A binder at this site on the GyrI-like small molecule binding domain-containing protein from Actinomycetota faces two kinds of chemistry. The edge of a β-strand offers backbone groups for hydrogen bonding, while the neighboring helix presents nonpolar side chains interspersed with polar and charged ones. The problem is to complement both with one small fold.

Target sequence: MKMRPLEPPEDIQKMAESGGAGIKTVPAREVAYLVHKGPHSGLQDSFLKLMRWISENGYELMGPGEAVFHNDTITVKSEDDLITELRFPVRKKE

Starting design, a 92-residue minibinder: SLRITFYYPPGIGKVLKRAEEKSPTAMQEAAREIAREFVRRARENGLDEIVLDPRDVKKRFLGGRDLSDLSREDLDILFILVILALLSYAFQ

Backbone model:
Amino acid sequence: MKMRPLEPPEDIQKMAESGGAGIKTVPAREVAYLVHKGPHSGLQDSFLKLMRWISENGYELMGPGEAVFHNDTITVKSEDDLITELRFPVRKKE
Amino acid sequence: SLRITFYYPPGIGKVLKRAEEKSPTAMQEAAREIAREFVRRARENGLDEIVLDPRDVKKRFLGGRDLSDLSREDLDILFILVILALLSYAFQ
């Protein structure tokens, strides 16, 4: 499991470009993530492992988590080639 | 590509261990029913995103059940079970 900074979402940029209140930059935040390769039936275990890792390493959840399905069963030759990313914004608990 | 976003209730981290343990069969089945409804609606509307909000999960669970017996902890566990069901069965 690895940590990386969050980037601003593209929707924020689109809103600023359309004449909203202005451009905002959100502070970089750490994301606990896991890239799951394989059938979706294994995602329950991957989700639980990642959530357990977050708790055991003294992190707390900072915002909504995400599951991103990078490909689908229509485009892959085998379920073993499915790629799913689980992402949870976190901060170290003090 | 499909994206599922989870807006957690505040106490969800405290109940993770209990969600990993066996939950009552009725809660597991309720979670699957809720997850199937989210998937059905996404497919019917051609959506590539599901947003899971604890208020929405609570409303769907309430639609056929008596809440007087559910604690806040039970609702947090139900929310985790819905996440797990969605992850396992999304768009299969």

All structures here are models, and every effect on binding is calculated rather than measured.

At the outset, the binder's first strand pairs with the target's edge: binder residues L2, I4 and F6 form backbone hydrogen bonds with target residues F69, A67 and G65, respectively. The binder's first and fourth helices lie against the target helix bearing Q44, F47, L48, M51 and R52. Each variant is built from, and compared with, the best design so far, called the incumbent.

## Variant 1: L2E, F6N and L87I

With L2E, F6N and L87I together, predicted affinity decreases sharply, and no reliable bound arrangement emerges. In the incumbent, L2 rests on the target's F69, F6 lies over the target's G65, E66 and F88, and L87, in the fourth helix, meets the target's F47. Two nonpolar strand residues become polar while the helix acquires a β-branched side chain. Any of these could be costly, and their effects cannot be separated.

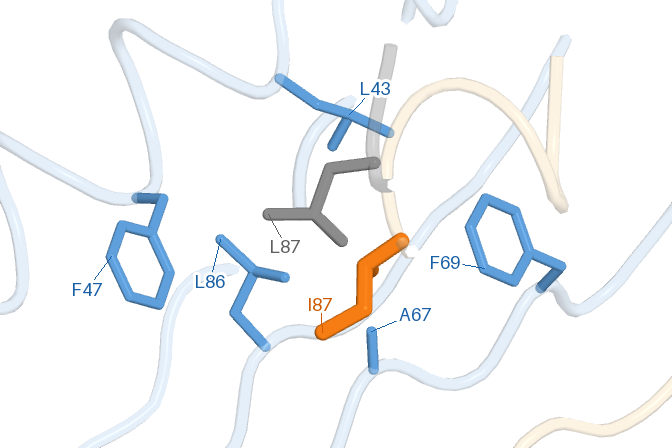
L87I near the target's F47 and L43, with the variant laid onto the incumbent's pose; the old side chain is gray, the new one orange and target residues blue. Here and below, any dashes link polar atoms that lie close in one sampled model; the text counts only contacts that most of the models share.

## Variant 2: R3M, E20Y and S88T

The combination of R3M, E20Y and S88T is predicted to weaken binding. On the strand, M3 still touches the target's V68 but cannot keep arginine's salt bridge to E66. In the first helix, Y20 likewise retains the target's L48 and gives up the salt bridge to R52. T88 preserves the hydrogen bond to the target's Q44, with less packing. The lost charge pairs are a plausible cause, though neither is tested alone.

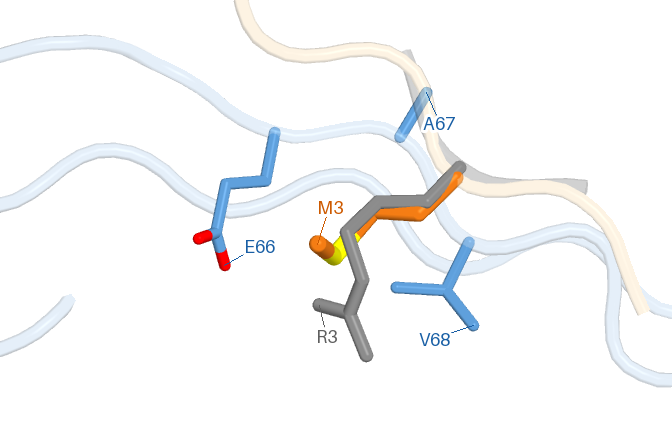
R3M beside the target's E66, A67 and V68.

## Variant 3: L87H

L87H alone makes predicted binding much weaker, leaving no dependable model of the complex. The original leucine presses against the target's F47 in a hydrophobic neighborhood. Histidine is flat and polar, and burying its ring nitrogens without hydrogen-bond partners is probably expensive.

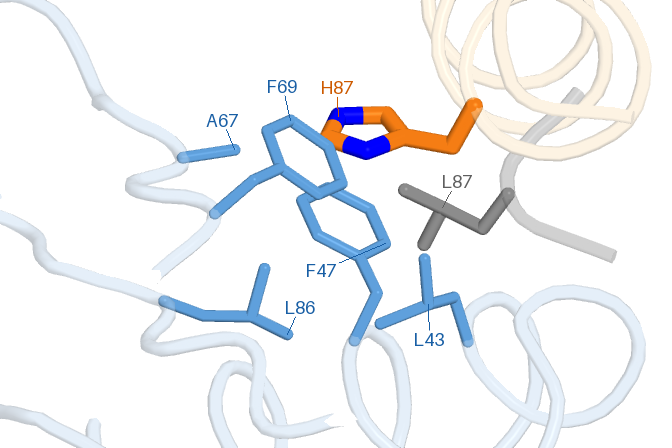
L87H among the target's L43, F47, A67, F69 and L86.

## Variant 4: I4T

Predicted affinity falls steeply with I4T, and the binder's placement becomes uncertain. I4 pairs with the target's A67 through its backbone and contacts F69 through its side chain. Threonine is also β-branched and suits a strand, so the likelier difficulty is its smaller size or the hydroxyl it brings to a nonpolar spot.

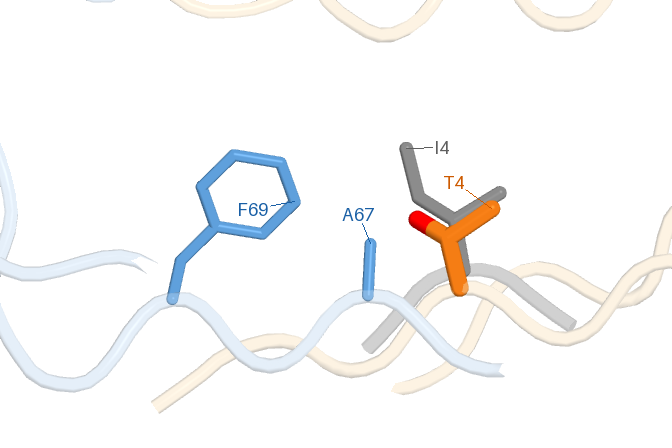
I4T next to the target's A67 and F69.

## Variant 5: L16E

L16E comes out far behind in the prediction, with no trustworthy docked structure. From the first helix, L16 covers the target's L48 and M51. A carboxylate here would have to shed water against two nonpolar side chains, a cost that the target's nearby R52 apparently cannot repay.

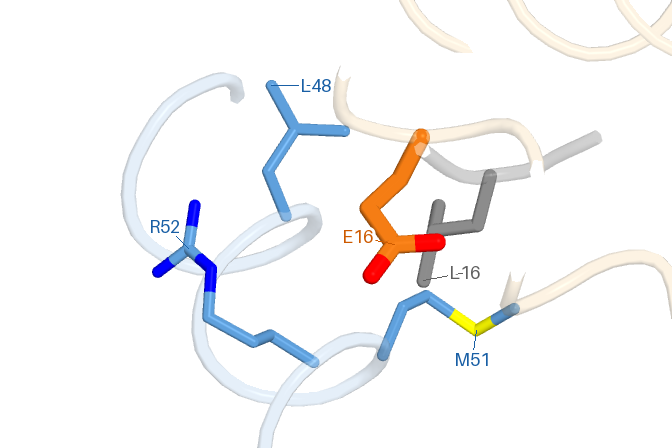
L16E facing the target's L48, M51 and R52.

## Variant 6: S1F, L84Q and S88H

Together, S1F, L84Q and S88H are predicted to weaken binding greatly, and the complex is no longer modelled with confidence. The incumbent's S1 only grazes the target's F69 and H70. In the fourth helix, L84 sits against the target's Q44, F47 and L48, and S88 hydrogen-bonds to that same Q44. Losing leucine's hydrophobic surface is a reasonable suspect, but so is crowding by histidine, and S1F cannot be excluded.

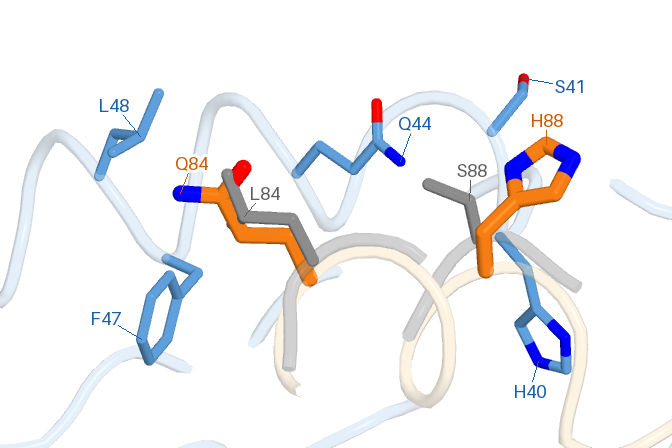
L84Q and S88H near the target's Q44, F47 and L48.

## Variant 7: Y8M

With Y8M, predicted affinity increases, and this variant becomes the incumbent. In the loop after the binder's strand, tyrosine touches the target's L61, P64, G65 and F88, whereas methionine keeps only L61 and F88. The contacts alone therefore do not explain the gain. A flexible side chain without a hydroxyl may simply fit these hydrophobic partners more comfortably.

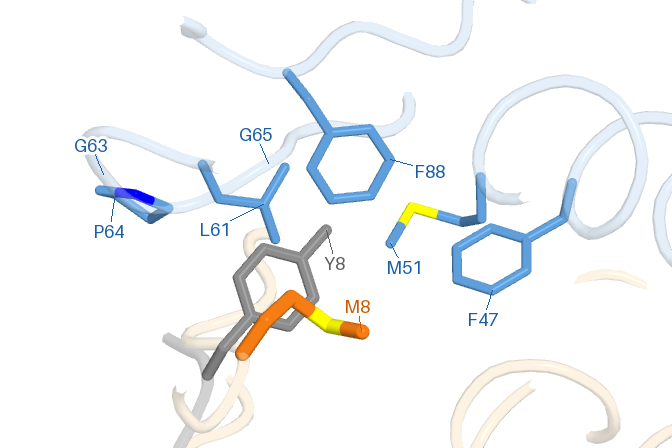
Y8M among the target's M51, L61, P64, G65 and F88.

## Variant 8: L2F

L2F is predicted to strengthen binding and is carried forward alongside Y8M. Both leucine and phenylalanine pair with the backbone of the target's F69 and lie against its ring. Since the partner is unchanged, the benefit presumably comes from the quality of the contact, with an aromatic ring offering a broader surface to another aromatic.

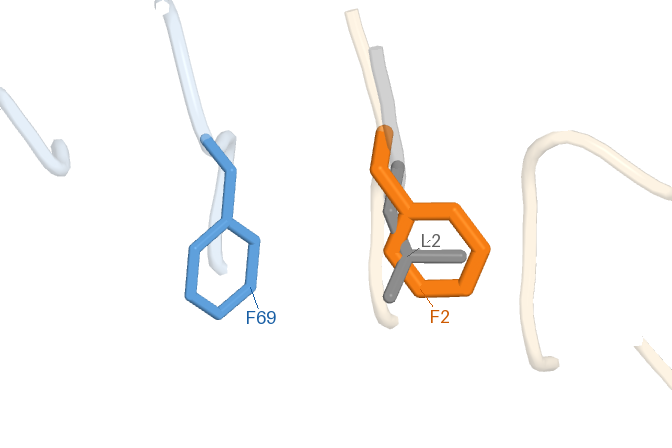
L2F against the target's F69.

## Variant 9: I4V

I4V leaves predicted binding essentially unchanged, so the incumbent keeps isoleucine. Valine maintains the backbone bond to the target's A67 but no longer reaches F69. Elsewhere, binder residues F6 and I12 gain contact with the target's F88 and M51, respectively, perhaps compensating. Valine and threonine are nearly the same shape, which suggests that polarity, more than size, accounts for the result with I4T.

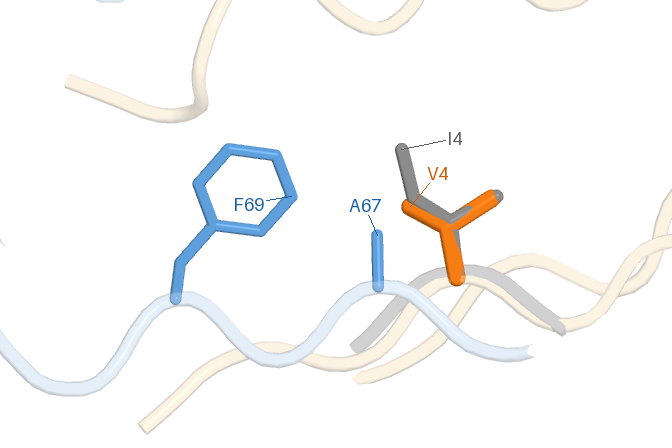
I4V next to the target's A67 and F69.

## Variant 10: I83R

Predicted binding is far weaker with I83R, which yields no credible binding geometry. Like L87 a turn further along the fourth helix, I83 leans on the target's F47. Arginine can interact favorably with aromatic rings, but here its length and charge probably disrupt a close hydrophobic fit.

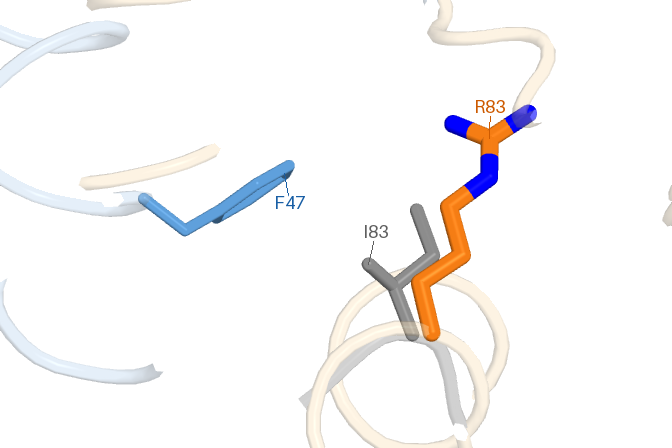
I83R near the target's F47, with the variant laid onto the incumbent's pose.

## Variant 11: F2W, R3H and F6R

The strand mutations F2W, R3H and F6R bring a large decrease in predicted affinity, and the binding mode is unresolved. They enlarge the ring that meets the target's F69, remove the arginine paired with the target's E66, and put a charge where F6 covers the target's G65, E66 and A67. Any or all could unsettle the strand pairing.

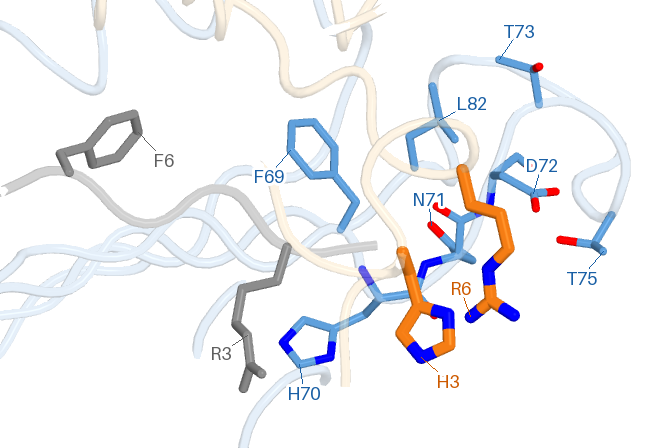
F6R and R3H with target residues including F69, H70, N71 and D72, the variant being laid onto the incumbent's pose.

## Variant 12: R3K, F6Y and L84R

The variant carrying R3K, F6Y and L84R comes out behind in the prediction. K3 preserves the salt bridge to the target's E66. Y6 keeps the backbone bond to the target's G65 and trades contact with A67 for F47, F88 and a hydrogen bond to the E66 backbone. R84, however, loses both the packing on the target's F47 and the backbone hydrogen bond to Q44. These losses make L84R the likeliest cause, although it is not isolated.

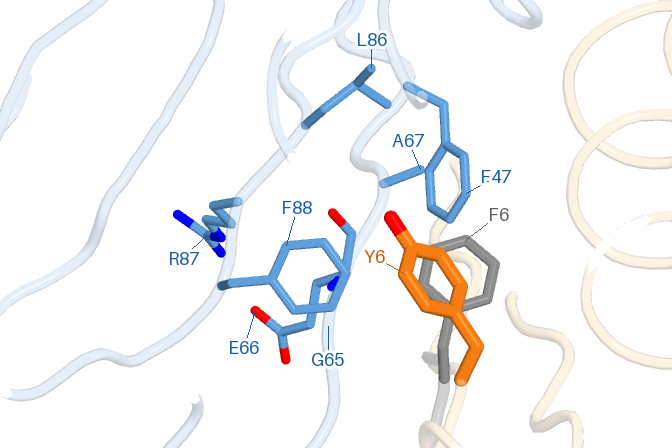
F6Y among the target's F47, G65, E66, A67 and F88.

## Variant 13: A19L, L84M and F91M

Predicted binding is stronger with A19L, L84M and F91M, and all three pass into the incumbent. L19, in the first helix, brushes the target's L48, where alanine had no steady contact. M84 retains leucine's contacts with the target's Q44, F47 and L48, including the backbone hydrogen bond. Near the binder's C-terminus, M91 keeps phenylalanine's partners, the target's H40 and F69, and adds D72.

Elsewhere, the binder's M8 and I12 gain the target's M51 and F6 gains F88, while E20 stops packing against L48. The interface may be settling into a better overall fit, but no single mutation can take the credit.

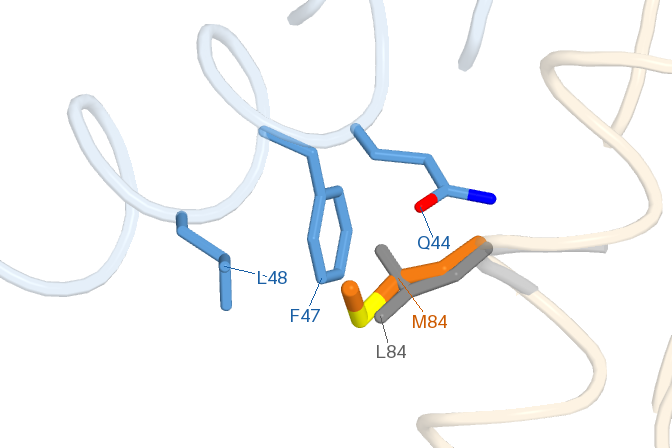
L84M against the target's Q44, F47 and L48.

## Variant 14: F2N

F2N decreases predicted affinity and is not retained. Asparagine still forms the backbone bond to the target's F69, but its side chain no longer packs there. New contacts from the binder's L19, L87 and A90 to the target's L48, L86 and F69, respectively, do not make up the difference. Taken with L2F, this suggests that position 2 contributes by covering the target's ring as well as by strand pairing.

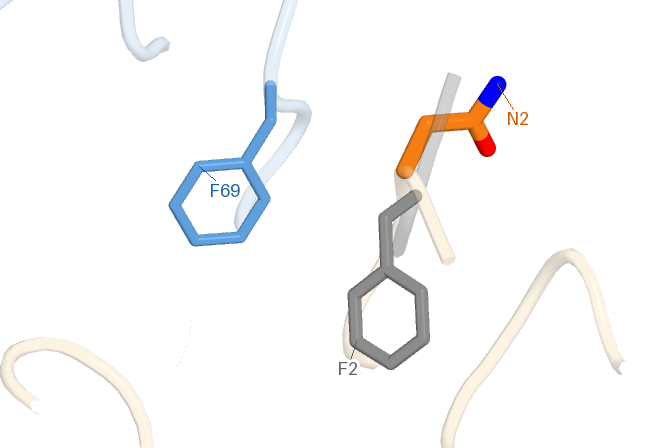
F2N beside the target's F69.

## Variant 15: E33D

E33D has no appreciable effect on predicted binding, and the incumbent stands. Neither side chain, in the binder's second helix, makes a lasting contact with the target. Shortening an acid away from the interface would be expected to matter little.

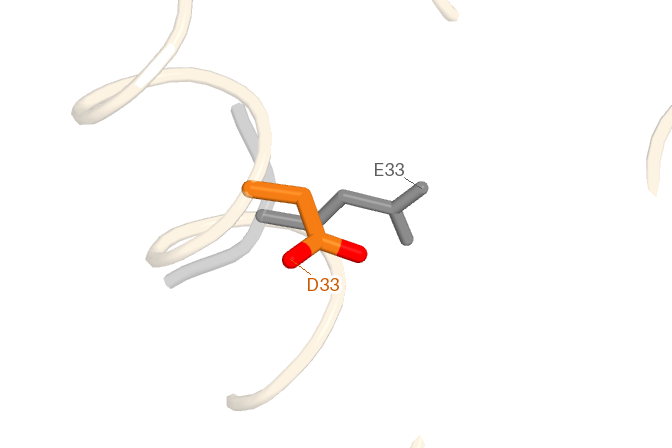
E33D, with no target residue close enough to be drawn.

## Variant 16: Y7H

With Y7H, predicted affinity stays about level, so tyrosine remains. Either ring rests on the target's P64 at the end of the binder's strand. The binder's M8 loses contact with the target's M51, and I12 with L61, without evident cost. This position seems to accept a smaller, more polar ring.

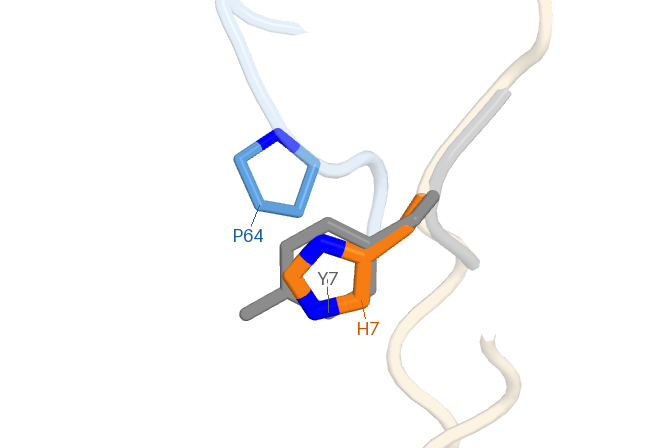
Y7H against the target's P64.

## What the target wants

The best design overall is variant 13, which carries L2F, Y8M, A19L, L84M and F91M. Its interface is modelled with confidence, and its predicted binding is much stronger than that of the starting design.

Final sequence: SFRITFYMPPGIGKVLKRLEEKSPTAMQEAAREIAREFVRRARENGLDEIVLDPRDVKKRFLGGRDLSDLSREDLDILFILVIMALLSYAMQ

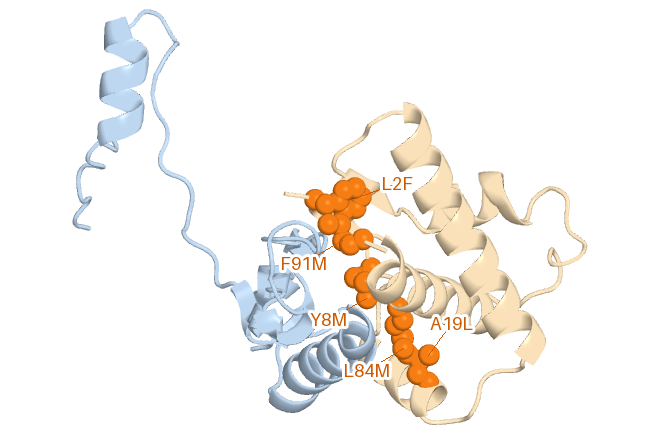
The whole final complex, with the target pale blue, the binder pale orange and side chains that differ from the start as orange spheres.

The predictions favor a binder strand that pairs with the target's G65, A67 and F69 and covers them with nonpolar side chains. Phenylalanine is preferred at binder position 2, and isoleucine or valine serves at 4. The best design keeps an aromatic at 6, although that position is never varied alone. Just past the strand, methionine at 8 suits the target's L61 and F88 better than tyrosine does.

Against the target's helix, the predictions favor aliphatic side chains: L16 on the target's M51, and I83 and L87 around the target's F47. Methionine at 84 and 91 and leucine at 19 are supported as a group. Salt bridges from binder positions 3 and 20 to the target's E66 and R52, and a hydrogen bond from 88 to the target's Q44, appear worth keeping, on less direct evidence. Positions 7 and 33 tolerate the modest changes tried.

The main thing to avoid is polarity or charge within the hydrophobic contacts. A single such mutation at binder position 4, 16, 83 or 87 is predicted to weaken binding severely, and asparagine at 2 carries a smaller predicted cost.